Fitting a nanobody to a CBS domain protein

A phenylalanine projected from a helix of the target, and nanobody side chains gathered around its ring. The target was a CBS domain-containing protein from Streptosporangiales, possibly just one domain of it. All structures and outcomes here were predicted by computer, and none was tested in the laboratory.

Target sequence: MMRITVHDVMTKLVVAVGQDMPFKEVARVLVTHGISAVPVVDAAGRVVGVVSEGDLMRKEEFREQYHGESYRPSLRARLRRKVTMQDEDGGAKAAADTAAGLMTAPAVTVAPHASTVRAARMMDEYGVKRLIVVDEEGRLEGVVSRRDLLRAYLRDDEETRRLVVAGIPAQDRWNDRDGILVEVHDGIVTLSGYTDRRSQAQAAVHAAENLDGVVDVREDLLWRRDDVFELPFLDRP

Starting nanobody: QLQLVESGGGLVQAGGSMRLSCAASRNIQYSALGWHRQAPGKQRELVANISGLTTDRADSVKGRFTISRDNTKNTVYLQMNSLKVEDTAVYYCAASNHFSDSTYWGQGTQVTVSS

Folding the sequences together gives this model.
Amino acid sequence: MMRITVHDVMTKLVVAVGQDMPFKEVARVLVTHGISAVPVVDAAGRVVGVVSEGDLMRKEEFREQYHGESYRPSLRARLRRKVTMQDEDGGAKAAADTAAGLMTAPAVTVAPHASTVRAARMMDEYGVKRLIVVDEEGRLEGVVSRRDLLRAYLRDDEETRRLVVAGIPAQDRWNDRDGILVEVHDGIVTLSGYTDRRSQAQAAVHAAENLDGVVDVREDLLWRRDDVFELPFLDRP
Amino acid sequence: QLQLVESGGGLVQAGGSMRLSCAASRNIQYSALGWHRQAPGKQRELVANISGLTTDRADSVKGRFTISRDNTKNTVYLQMNSLKVEDTAVYYCAASNHFSDSTYWGQGTQVTVSS
Repeated sequence: MMRITVHDVMTKLVVAVGQDMPFKEVARVLVTHGISAVPVVDAAGRVVGVVSEGDLMRKEEFREQYHGESYRPSLRARLRRKVTMQDEDGGAKAAADTAAGLMTAPAVTVAPHASTVRAARMMDEYGVKRLIVVDEEGRLEGVVSRRDLLRAYLRDDEETRRLVVAGIPAQDRWNDRDGILVEVHDGIVTLSGYTDRRSQAQAAVHAAENLDGVVDVREDLLWRRDDVFELPFLDRP
Repeated sequence: QLQLVESGGGLVQAGGSMRLSCAASRNIQYSALGWHRQAPGKQRELVANISGLTTDRADSVKGRFTISRDNTKNTVYLQMNSLKVEDTAVYYCAASNHFSDSTYWGQGTQVTVSS
């Protein structure tokens, strides 16, 4: 049985940063790509953590407390100003933190072959809206979000009908009496008509049942011959 | 959804010690966790943070405060030693998860340091 996996719905083009990347460059990546968090990888491409806007702002807050700041603009405004200004040598100097020192670790990860149900459960358990997808070696393959998981189930009835039809083996018999009619209403698939063999009717039902996002399958199929070997002679409805 | 409940506050003499606890309603293993404080008439300030392998503290509490966590109990702690009158504040526990736009806050616990 094939279900939709994390690999099928994940975002594959993912921005990541190396663990030695300095604070300003990490901030630049977040701002430039319009993202709130970024995976951190080692030299082999293995995911070691995540750096978020929150991680950066907590580091910046400790620095501002030392300098006695009395006004604090929004977190995003402070981060944007840091990225868009030239480096200034007039302020306090600490060794620049790198992604490794800034990150939250470990990252919540999932395998690409995991089901969308398992991914959703993990997101709920750990209170995250995204999971980092990694291979068996822990190397970054993608990111999957709650929205990605929902897209597997946001097909309209016509798209669902087309996918069911595509999963049913072609029948090449009597044109006007031999064929499977597929109707879909609110995710409920109705299969009606005739097939030559019982096994063809069963295959059609299995194709519909194996499609994620199908609420129910209602079978109204008849067959001319029973080729299922549970009985010694034809079983007729 | 995530709930944080602080405990362990109260009255303590200057020079004394106190440990604050923050119990989380869900798994905090993958969270960035912190303690903030707000003295009367002042802005809330970050006191200590634990994020993966790294802990940080405000300069005003270095050498005196230690943040730690117990993932099996979903609890984060703030050990406060050598307390000063200026440490008097309401202390808040905070949690942020990766890829989350939200910080979750506790309701706070009062710490009062008398001379």

With each chain numbered sequentially, rather than by an antibody scheme, that phenylalanine was target F62. The binder met its helix with framework and CDR2 residues, laid CDR1 against target P106, V108 and Y126, and reached the target's strands with CDR3. Each step was made on the best design so far and compared with it.

Step 1 was F99W in CDR3, where the binder's phenylalanine rested against target A37, V50, R130 and I132. The predicted effect was neutral, and phenylalanine stayed. Tryptophan kept those neighbours and also reached target P39 and V143, so this largely hydrophobic patch seemed to have room for a bigger ring, though the added contact brought no clear benefit.

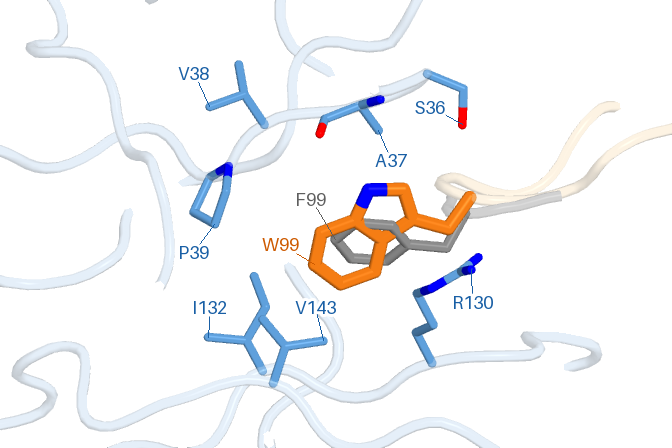
F99W, with the old side chain in gray, the new one in orange, and target residues including A37, P39, R130 and V143 in blue. Here and below, any dashes link polar atoms that lie close in one sampled model; only those that persist from model to model count as bonds in the text.

Step 2 combined T54Q+F99Y. The CDR2 threonine only grazed target G101, while the phenylalanine occupied the hydrophobic patch. The modelled interface deteriorated sharply, and the binder could not be placed with confidence. Burying a tyrosine hydroxyl may have been costly, or glutamine may have fitted poorly, but the pair did not separate these possibilities.

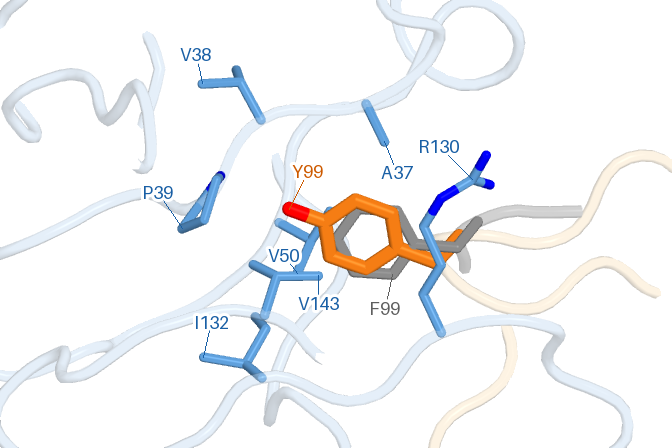
F99Y among target A37, V50, R130, I132 and V143.

Step 3 changed that lightly touching threonine alone, as T54V. The predicted effect was negative, and no reliable pose emerged. Valine has nearly the shape of threonine with a methyl in place of the hydroxyl, which suggested that a polar group mattered near target G101, although the faint original contact explained little.

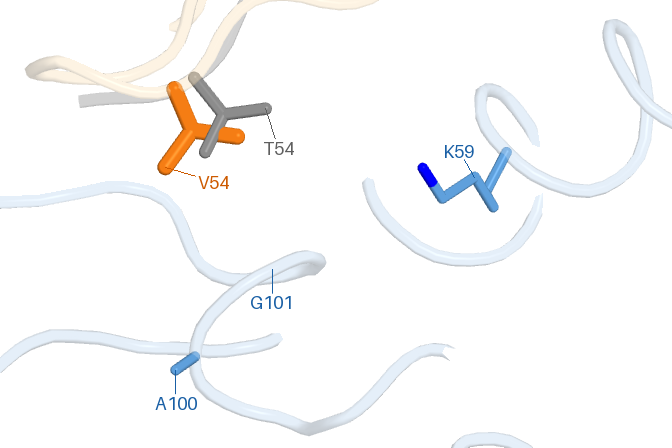
T54V near target K59, A100 and G101.

In step 4, H98A shortened a CDR3 histidine that lay against target V50, T104, A107 and V108 and hydrogen-bonded to the V108 backbone. The modelled interface held about level, and the histidine was retained. Alanine touched only V50, while binder N97 shifted its packing from target G127 to V128. The histidine apparently contributed less than its contacts implied.

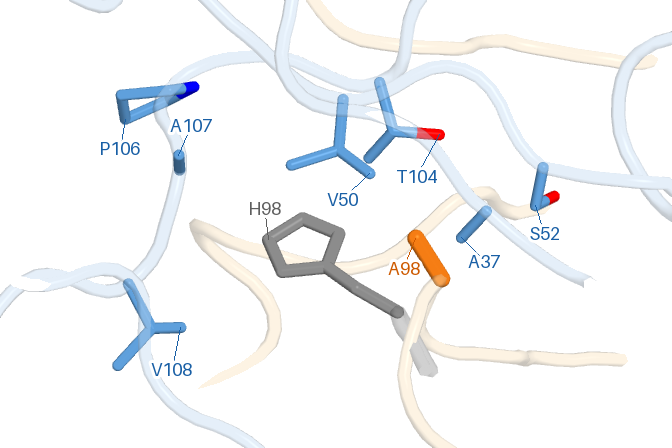
H98A beside target V50, T104, A107 and V108.

Step 5 took the same substitution with a partner, N49K+H98A. Binder N49, in CDR2, hydrogen-bonded to target R58 and packed against R58 and F62. This time the predicted effect was strongly negative, with no trustworthy pose. Since H98A alone had been tolerated, suspicion fell on the lysine, which would put a longer, positively charged side chain next to the target's arginine.

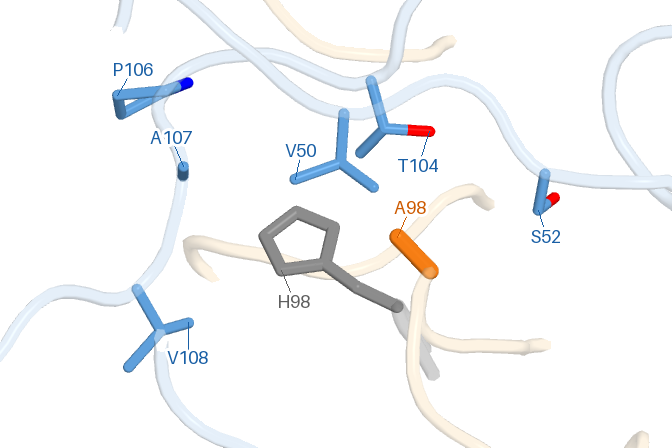
H98A, from the N49K+H98A pair, with target V50, S52, T104 and V108.

Step 6 was R26Y+S100G. The CDR1 arginine hydrogen-bonded to the backbone of target D124, and the CDR3 serine had no lasting contact. The modelled interface improved, making this the best design so far. The tyrosine settled against target Y126 and G127, and the glycine brushed S52. Binder D101 gained a salt bridge with target R130 and packing against K129, while binder N97 moved from target G127 to V128. Aromatic packing could have helped, as could a glycine that let CDR3 adjust, but neither was tested alone.

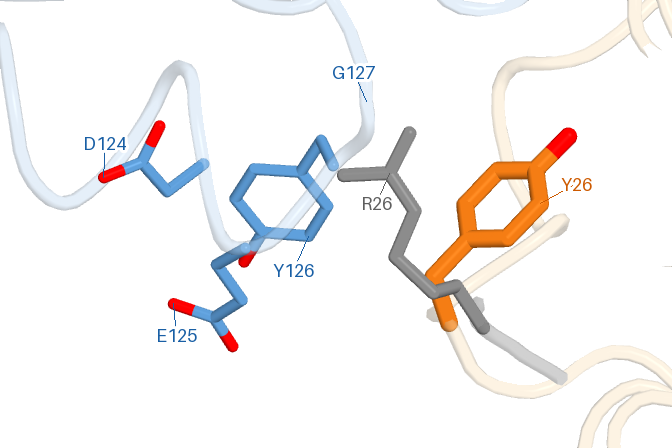
R26Y next to target D124, E125, Y126 and G127.

Step 7, Y26I, replaced the tyrosine that now lay on target Y126 and G127. The predicted effect was negligible, so tyrosine remained. Isoleucine only skimmed target E125, Y126 and G127, suggesting that close aromatic packing was not essential here.

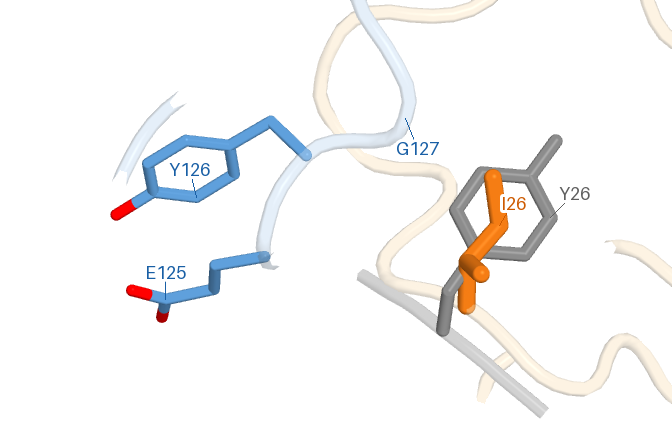
Y26I facing target E125, Y126 and G127.

Step 8 made R57A+A58K in CDR2, where the arginine brushed target F62 and the alanine packed against it. The modelled interface was about as good as before, and the pair was not kept. Each new residue met F62 much as its predecessor had. Binder A32 gained contact with target T104 and binder S96 a hydrogen bond to target R58, while binder N49 stopped packing on that arginine. Both substituted positions seemed tolerant, at least when the positive charge simply moved along by one residue.

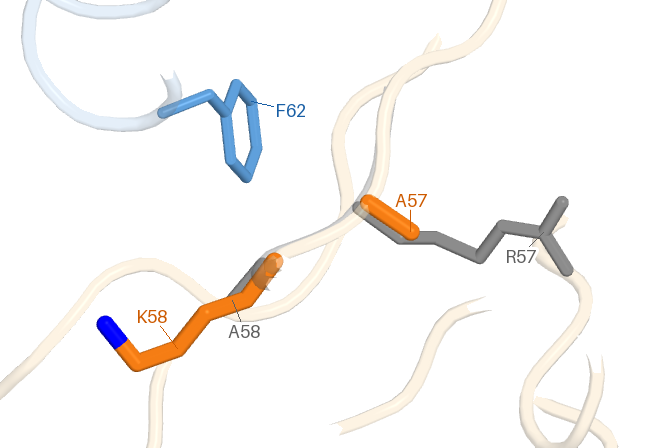
R57A and A58K around target F62.

Step 9, Y26F, removed the hydroxyl from the binder tyrosine beside target Y126 and G127. The predicted effect was again neutral, and the design stayed as it was. Phenylalanine made only glancing contact with target E125 and Y126, and binder N49 lost its packing on target R58. With tyrosine, isoleucine and phenylalanine ranking alike, position 26 appeared undemanding.

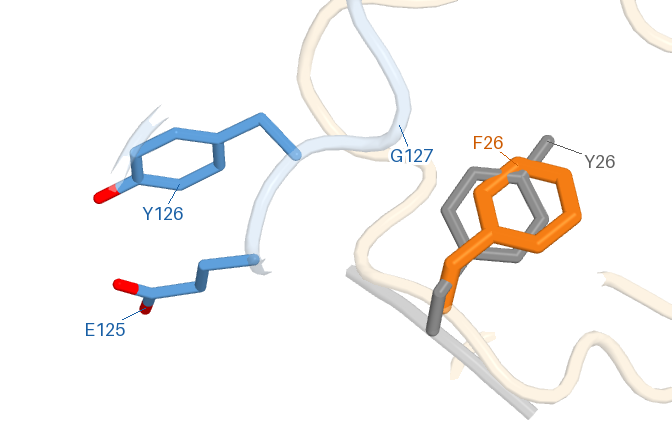
Y26F alongside target E125, Y126 and G127.

Step 10 was D56W+F99W. The CDR2 aspartate formed a salt bridge with target K59 and leaned on F62, while binder F99 sat in its patch, which by now included target V143. The modelled interface deteriorated. Binder W99 added contact with target V128 and a hydrogen bond to the R130 backbone, but W56 found no stable partner. The binder's framework residue L46 also lost its packing on target R58 and E61 and its backbone hydrogen bond to E61. The losses clustered along the helix, hinting that replacing the aspartate had loosened that side.

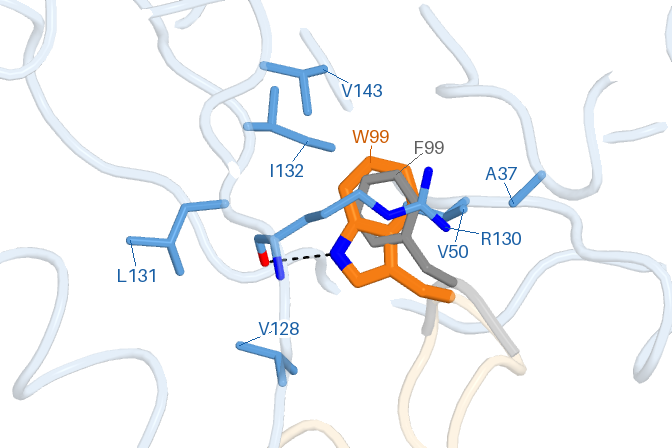
F99W, from the D56W+F99W pair, with target V50, V128, R130 and I132.

Step 11 applied F99W by itself to the ring that touched target A37, V50, R130, I132 and V143. The predicted effect was positive, and the substitution was carried forward. Tryptophan kept those contacts, reached V128 and hydrogen-bonded to the R130 backbone, plausibly through the ring NH that phenylalanine lacks. Binder S51 gained packing on target T104, while binder H98 and D101 lost theirs on V108 and K129, respectively. The same substitution had been neutral in step 1, without that hydrogen bond, so R26Y+S100G may have allowed the ring to sit differently. The result also pointed to D56W as the harmful part of step 10.

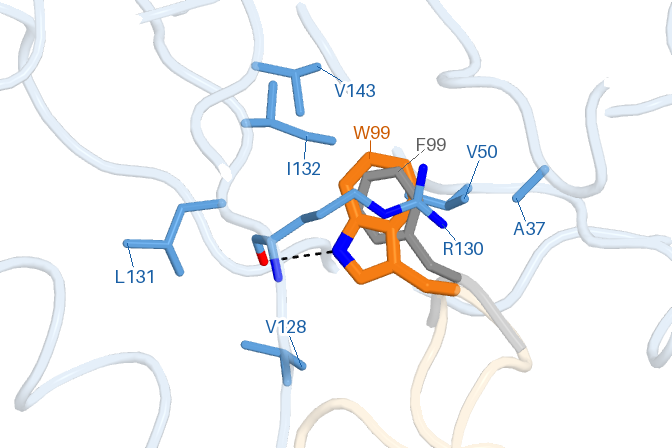
F99W amid target A37, V50, V128, R130, I132 and V143.

Step 12 altered CDR3 on both sides of the tryptophan, with H98D+D101W. The histidine touched target V50, T104 and A107 and bonded to the V108 backbone, and the aspartate paired with target R130. A large deterioration of the modelled interface followed, leaving the pose uncertain. A charge at position 98 may have suited its mostly nonpolar surroundings less well than alanine had, and tryptophan at 101 could not form the salt bridge. Either or both could have been responsible.

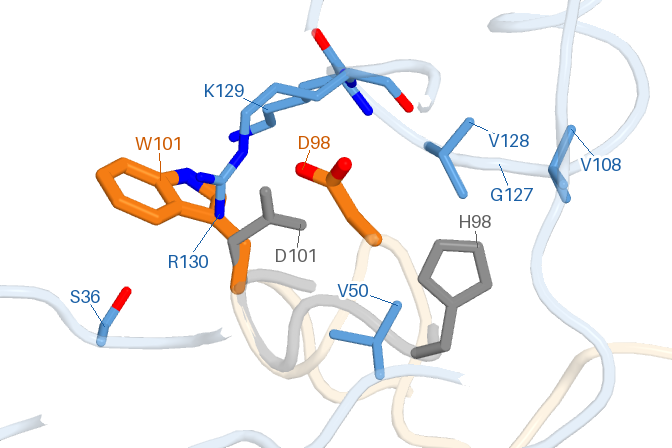
H98D and D101W laid onto the earlier design's pose, near target V50, V108, K129 and R130.

Step 13 introduced S51F+T54H in CDR2. The serine hydrogen-bonded to the backbone of target M103 and touched T104, and the threonine grazed A100 and G101. The predicted effect was heavily negative. Phenylalanine lay against target L102 and M103, while histidine bonded to the A100 backbone and packed on G101. Binder Y26 and N27 also gained contact with target G127 and E125, respectively. These gains did not explain the result, though the lost serine hydrogen bond or the bulk of two rings against the loop might have.

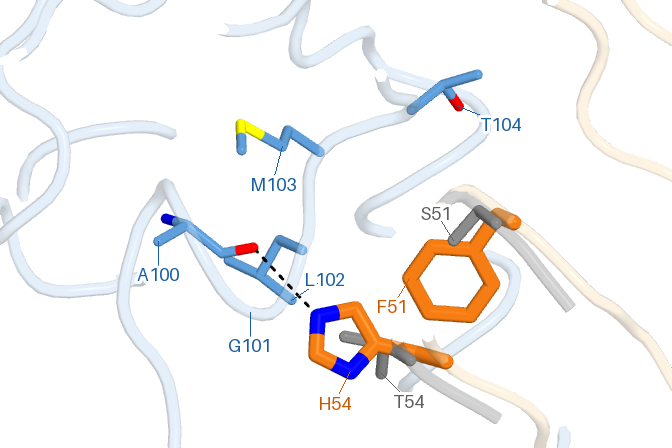
S51F and T54H along target A100, G101, L102, M103 and T104.

Step 14 was T54N+D56E, changing the threonine near target A100 and G101 and the aspartate that engaged K59 and F62. The modelled interface neither improved nor deteriorated appreciably, and the pair was set aside. Asparagine hydrogen-bonded to the A100 and G101 backbones and packed on G101, and glutamate preserved the salt bridge while resting against K59 and F62. Keeping a compact polar residue and a negative charge was probably enough to hold level.

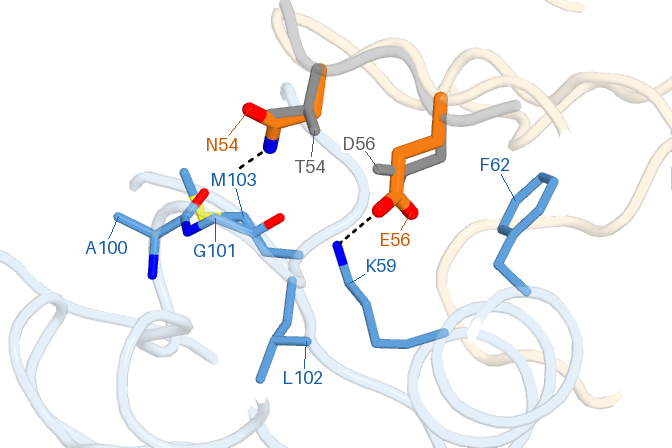
T54N and D56E with target K59, F62, A100 and G101.

Step 15 joined S31L+S51N. The CDR1 serine lightly touched target T104, and the CDR2 serine had its bond to the M103 backbone and its contact with T104. The modelled interface improved, and both substitutions were kept. Leucine still only grazed T104, whereas asparagine hydrogen-bonded to target D55 and the L102 and M103 backbones and packed against M103 and T104. Binder T54 and H98 gained packing on target G101 and V108, respectively, while binder N27 lost it on Y126. The richer hydrogen bonding made asparagine the likelier contributor, but no variant isolated it.

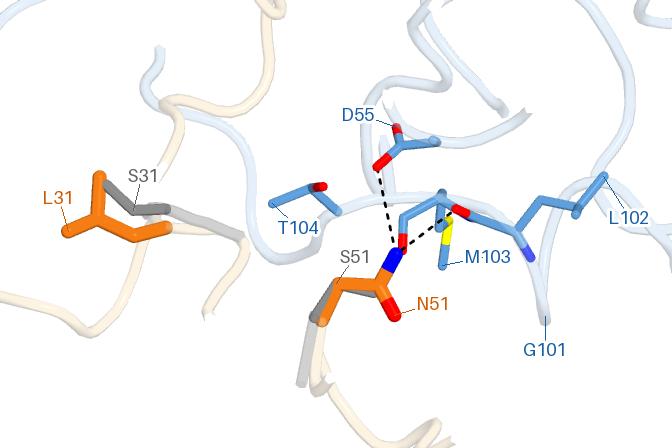
S31L and S51N near target D55, L102, M103 and T104.

That design was the best overall. It carried R26Y+S31L+S51N+F99W+S100G, ranked far above the start and had a confidently predicted interface.

Final nanobody: QLQLVESGGGLVQAGGSMRLSCAASYNIQYLALGWHRQAPGKQRELVANINGLTTDRADSVKGRFTISRDNTKNTVYLQMNSLKVEDTAVYYCAASNHWGDSTYWGQGTQVTVSS

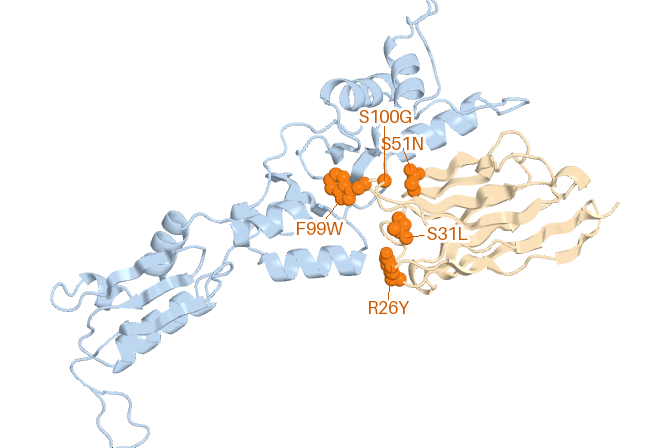
The whole final complex, with the target in pale blue, the binder in pale orange and the side chains that differ from the start as orange spheres.

The predictions favored a binder with a large aromatic anchor in CDR3 and compact polar residues in CDR2. At position 99 they preferred tryptophan, covering the patch around target V50 and I132 and bonding to the R130 backbone, once Y26 and G100 were present. Acidic residues at binder 56 and 101 complemented target K59 and R130. Asparagine at 49 suited target R58, asparagine at 51 (introduced with L31) suited the backbone around M103, and position 54 accepted threonine or, alongside E56, asparagine. Binder Y30, L46 and N97 made contacts in both the starting and final designs but were never varied.

Binder positions 26, 57 and 58 allowed some freedom, and 98 tolerated alanine. The predictions argued against valine at 54, tryptophan at 56 and probably lysine at 49. On the evidence of pairs only, they also discouraged T54Q+F99Y, bulky rings at 51 and 54, and an acid at 98 combined with the loss of the one at 101.